# Minibinder design against an Alkalibaculum DUF503 protein

A tyrosine sits amid valine and isoleucine residues on a strand of the target, the DUF503 domain-containing protein from Alkalibaculum. The binding site spans this stretch and a neighboring helix, both dotted with acidic side chains.

Target sequence: MVALICQVEMRIQDATTLKEKRSVVKSIIERTKKKHFISIIESDFQDFWQKSQLSFAFCSLNLKDADKKLNNILDYIESNPYIEVYDIQREEVHL

Starting 84-residue minibinder: SNLSLKEAIKRINEGTKIFKKSGYKNEEAKKELGDIAKFLLENSKDKKVRKQAKAALEEYEKDPKIFYHALLSLNHEARKAAAQ

All structures were computed, and each effect came from comparing modelled interfaces rather than from measurement. Every step applied its swaps to the current lead, the best design up to that point.

## Step 1: Leu72Phe/Lys80Tyr

Leu72Phe/Lys80Tyr, both in binder helix 4, was computed to be strongly unfavorable. Leu72 had packed against target Val85, Tyr86 and Ile88, while Lys80 only grazed target Gln89. The variant could not be placed reliably, and this step alone could not separate the swaps.

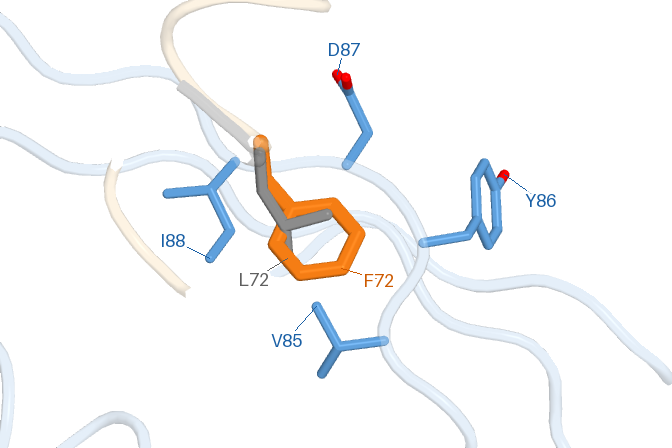
Leu72Phe beside target Val85, Tyr86, Asp87 and Ile88, with the old side chain gray, the new one orange and target residues blue. Throughout, dashed lines are the polar contacts of just the one model drawn; the description keeps to bonds found in a majority of the models.

## Step 2: Lys65Tyr/His69Tyr

With Lys65Tyr/His69Tyr, predicted affinity fell sharply. In helix 4, Lys65 had brushed target Asp75, whereas His69 hydrogen-bonded to target Asn71 and Glu78 and rested on Leu74 and Ile88. No dependable binding mode remained. Disturbing the well-connected histidine was a plausible but untested cause.

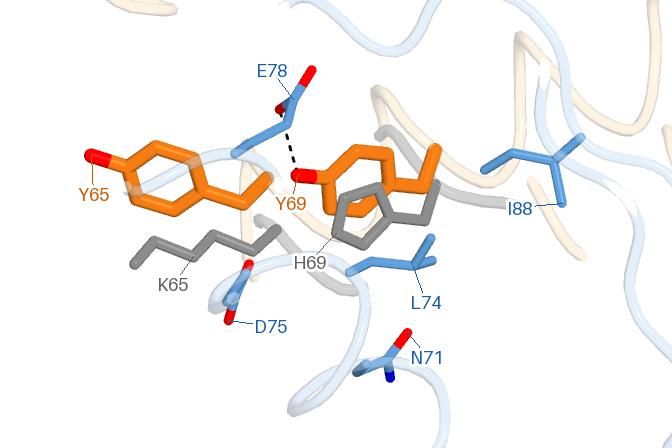
Lys65Tyr/His69Tyr with target Asn71, Leu74, Asp75, Glu78 and Ile88.

## Step 3: Leu72Val

Leu72Val was predicted to destabilize the complex severely, leaving the binder's placement uncertain. Valine is hydrophobic too, but shorter and branched near the backbone, so it probably could not reproduce leucine's fit against the target strand.

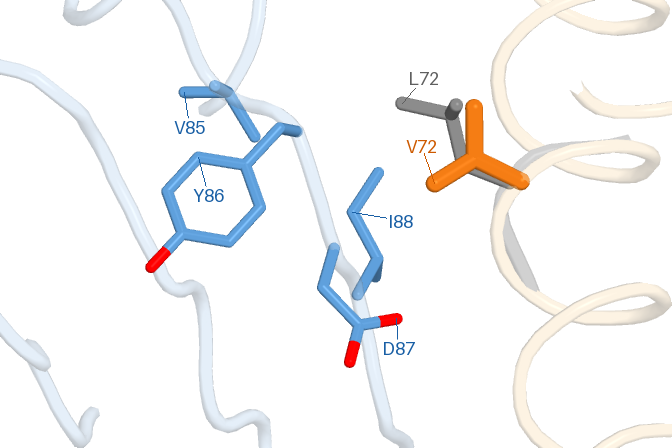
Leu72Val with target Val85, Tyr86, Asp87 and Ile88.

## Step 4: Gln52Asp

Gln52Asp, in helix 3, left predicted affinity about level and was not kept. The glutamine had scarcely reached target Arg90. Aspartate offered an opposite charge but made no consistent contact, perhaps because it was too short.

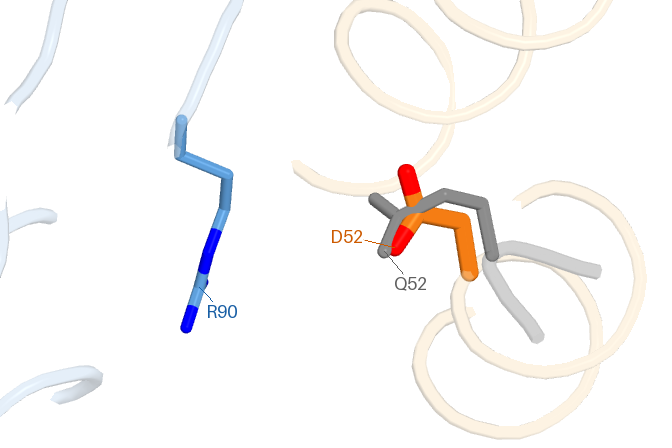
Gln52Asp near target Arg90.

## Step 5: Tyr68Arg

Predicted affinity rose sharply with Tyr68Arg, which became the current lead. The helix 4 tyrosine had only skimmed target Glu78 and Val85. Arginine formed a salt bridge with Glu78 and a hydrogen bond to the Val85 backbone, while binder Lys20 lost its own bridge to Glu78. The long, positive side chain apparently suited a spot where it could link the target's helix and strand.

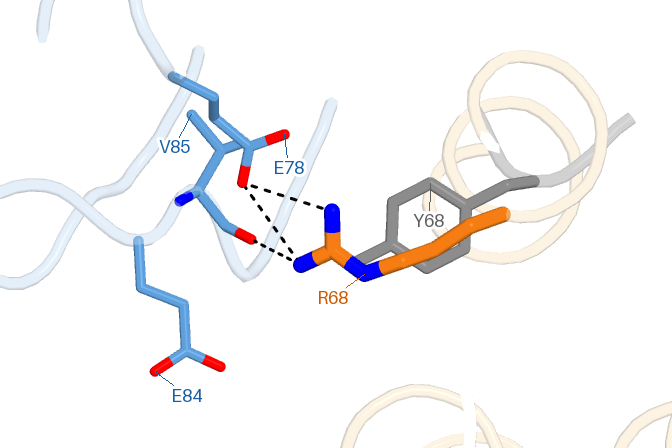
Tyr68Arg with target Glu78, Glu84 and Val85.

## Step 6: Leu72Phe

Leu72Phe, now alone, was computed to be highly unfavorable and gave no trustworthy arrangement of the chains. The ring may have been too bulky for leucine's place against target Val85, Tyr86 and Ile88, which could also account for step 1.

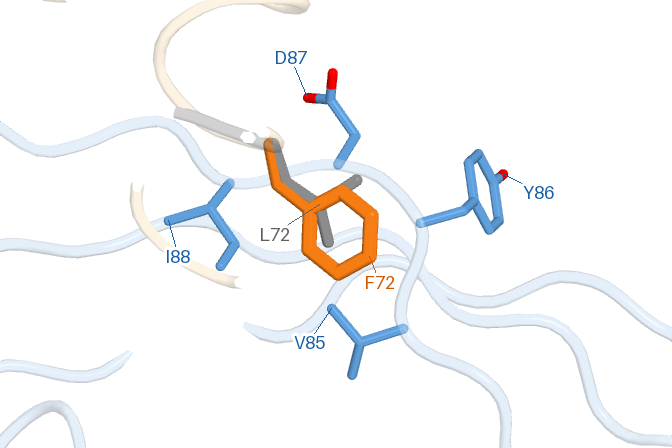
Leu72Phe with target Val85, Tyr86, Asp87 and Ile88.

## Step 7: His76Ile

His76Ile was predicted to destabilize the complex greatly. This helix 4 histidine had hydrogen-bonded to target Asp87 and Gln89 and packed along them and Ile88. An isoleucine side chain cannot form such bonds, which may explain why the binder had no reliable position.

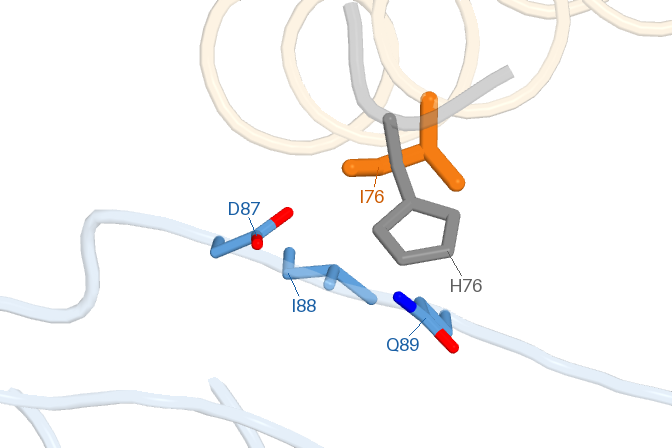
His76Ile with target Asp87, Ile88 and Gln89.

## Step 8: Leu72Gly

Leu72Gly sent predicted affinity steeply down, with no well-defined complex. Glycine removed the side chain that had lain against the target strand, and its flexibility may also have loosened helix 4.

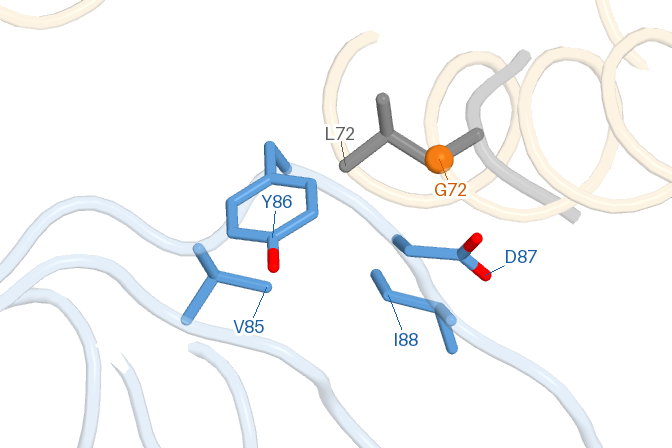
Leu72Gly with target Val85, Tyr86, Asp87 and Ile88.

## Step 9: His76Leu

His76Leu was computed to be very unfavorable, again leaving the docking unresolved. Leucine is better suited to helices than isoleucine, so the shared result pointed to the loss of histidine's polar ring beside target Asp87 and Gln89.

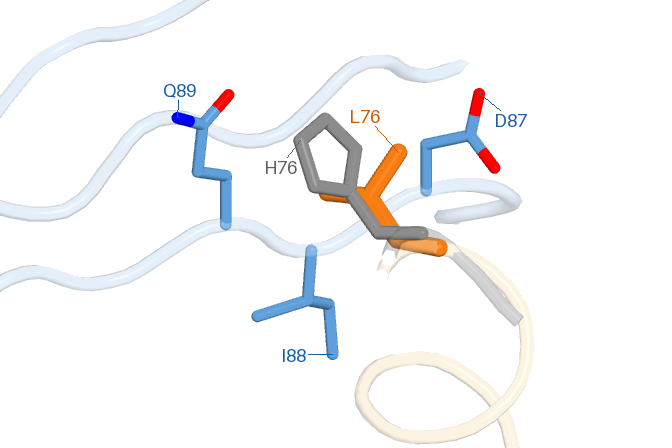
His76Leu with target Asp87, Ile88 and Gln89.

## Step 10: Arg68Ser

After Arg68Ser, predicted affinity fell a long way. Serine, short and uncharged, kept neither the bridge to target Glu78 nor the bond to the Val85 backbone. Binder Lys65 also lost a salt bridge with target Asp75. Binder Lys20 paired with Glu78 again, but evidently could not stand in for arginine.

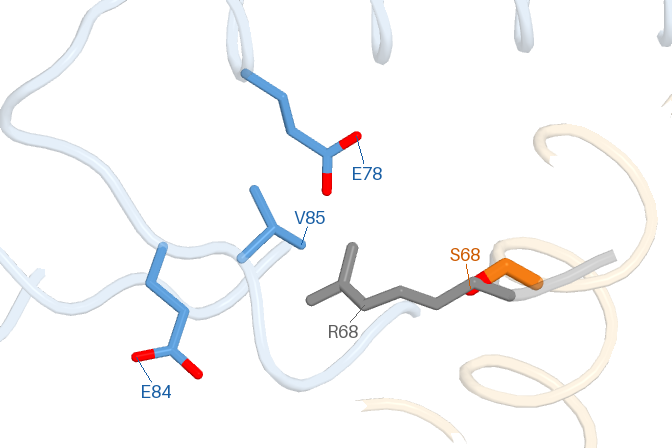
Arg68Ser with target Glu78, Glu84 and Val85.

## Step 11: Leu72Glu

Leu72Glu was predicted to be heavily destabilizing, and no credible docking emerged. A carboxylate was probably a poor match for this largely nonpolar patch, especially with target Asp87 nearby.

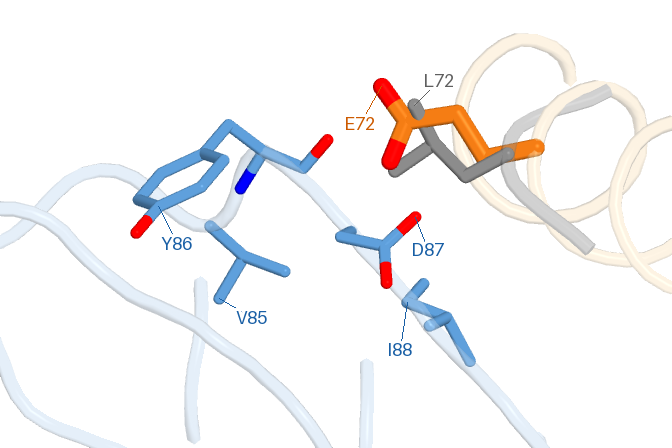
Leu72Glu with target Val85, Tyr86, Asp87 and Ile88.

## Step 12: Ile66Ala

Ile66Ala was computed to be favorable and was carried forward. The helix 4 isoleucine had pressed against target Asn71, which alanine only grazed, and binder Lys65 lost its bridge to target Asp75. These contacts did not explain the gain, though a small, helix-friendly residue may have sat more easily beside the polar asparagine.

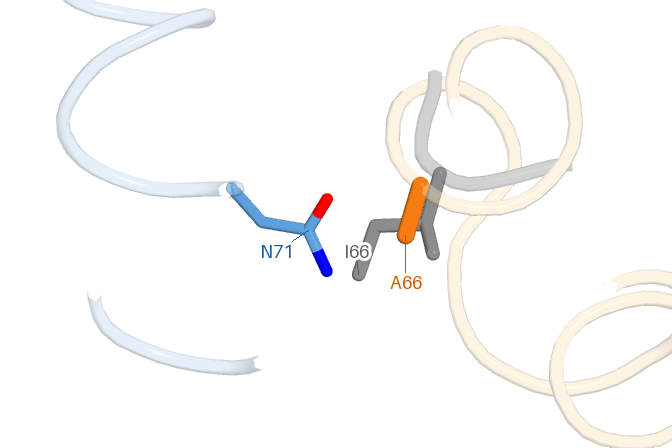
Ile66Ala near target Asn71.

## Step 13: Arg68Phe

Predicted affinity fell with Arg68Phe. Like the original tyrosine, phenylalanine made only glancing contact with target Glu78 and Val85. Bulk apparently could not replace arginine's charge and hydrogen bonding.

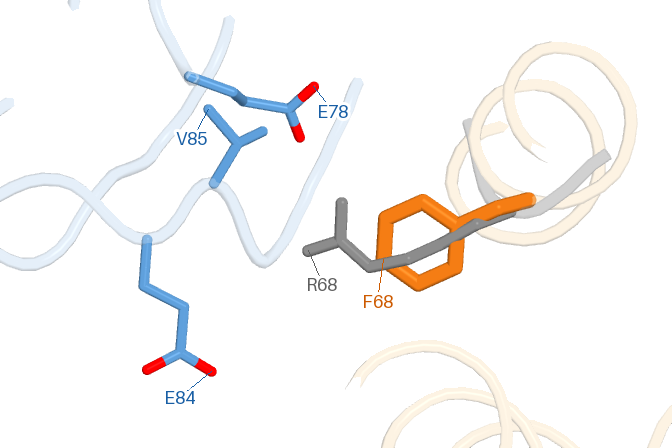
Arg68Phe with target Glu78, Glu84 and Val85.

## Step 14: Glu59Gln/Leu72Ala

Glu59Gln/Leu72Ala was computed to be strongly unfavorable. In helix 3, position 59 lost its faint contact with target Asn71. Ala72 packed on target Tyr86, Asp87 and Ile88 and made a backbone-to-backbone hydrogen bond with Ile88, but no longer lay against Val85.

The binder seemed to have shifted. Its Lys20 met target Glu78 and the Ile83 backbone, and its Arg79 paired with target Glu9. Meanwhile, binder Lys48 and Lys51 lost their bridges to target Glu91 and Glu92, and binder His69 came off Ile88. Earlier steps made Leu72Ala the likelier cause, although it was not isolated.

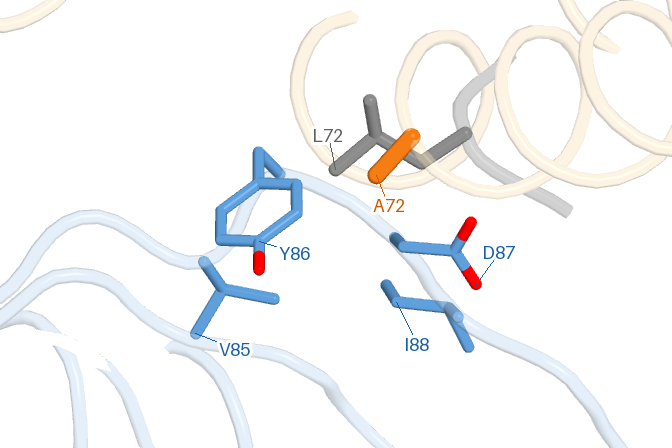
Leu72Ala with target Val85, Tyr86, Asp87 and Ile88.

## Step 15: Gln52Phe/Ala55Lys

Gln52Phe/Ala55Lys was predicted to stabilize the complex, and both helix 3 swaps entered the current lead. Phe52 packed against target Arg90, which glutamine had hardly reached. Where alanine had made no lasting contact, Lys55 formed a salt bridge with target Asp67, despite lying near the like-charged Arg90. Either swap, or both, could have supplied the gain.

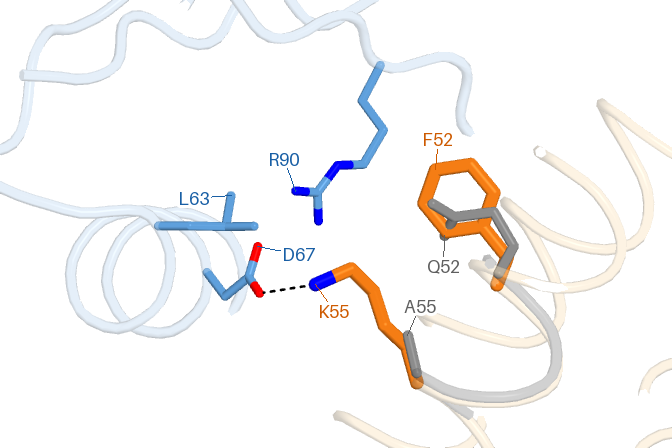
Gln52Phe/Ala55Lys with target Leu63, Asp67 and Arg90.

## Step 16: Arg79Lys

Arg79Lys was computed to be roughly neutral and was not adopted. Lysine preserved the salt bridge from helix 4 to target Asp87, suggesting that either positive side chain would serve.

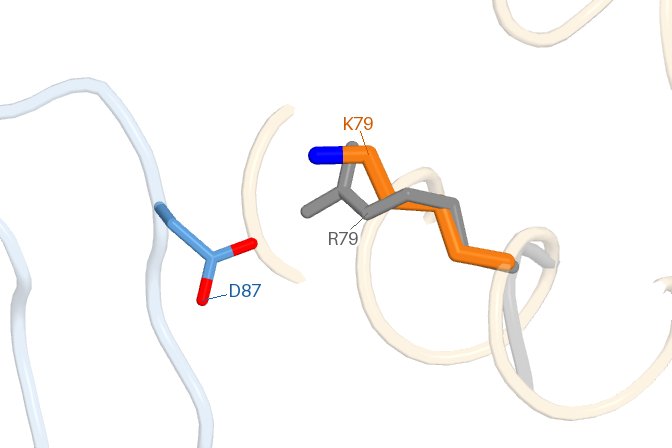
Arg79Lys near target Asp87.

## Step 17: Phe52Leu

With Phe52Leu, predicted affinity hardly moved, so phenylalanine stayed. Leucine also packed on target Arg90, as now did binder Lys55 and Ser73. Binder His69 lost its hydrogen bond to target Asn71, and binder Asp63 came near the like-charged target Asp75. An aromatic ring seemed unnecessary at position 52.

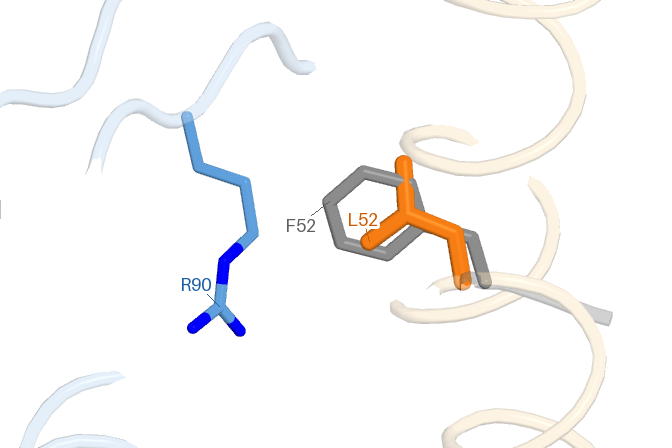
Phe52Leu near target Arg90.

## The resulting design

The best design came from step 15 and carried Gln52Phe/Ala55Lys/Ile66Ala/Tyr68Arg. Its interface was modelled with confidence, and its predicted affinity was far above that of the start.

Final sequence: SNLSLKEAIKRINEGTKIFKKSGYKNEEAKKELGDIAKFLLENSKDKKVRKFAKKALEEYEKDPKAFRHALLSLNHEARKAAAQ

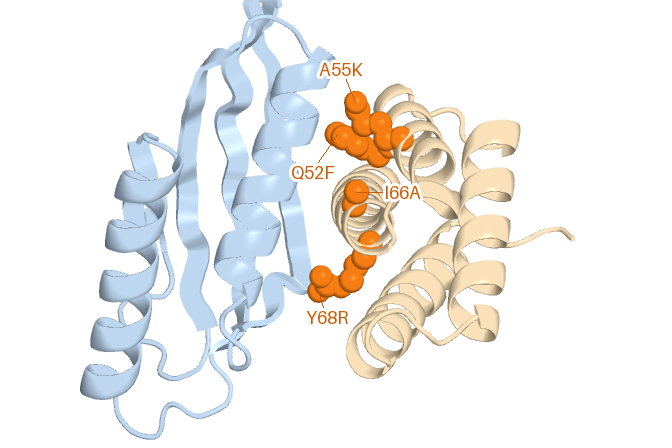
The whole final complex, with the target pale blue, the binder pale orange and side chains that differ from the start as orange spheres.

## What the predictions favored

Binder helix 4 carried the core of the interface. The predictions favored leucine at 72 against target Val85, Tyr86 and Ile88, histidine at 76 bonding to Asp87 and Gln89, and arginine at 68 reaching Glu78 and the Val85 backbone. Binder His69 stayed against target Asn71, Leu74 and Ile88, though it was never changed alone. At 66, alanine was preferred to isoleucine.

Around this core, positive binder side chains met target acids: Lys48 with Glu91, Lys51 with Glu92, Lys55 with Asp67, and arginine or lysine at 79 with Asp87. Alongside Lys55, either phenylalanine or leucine at 52 could cover target Arg90.

The predictions argued against larger, smaller or acidic replacements for Leu72, aliphatic residues at 76, and serine or aromatic rings at 68.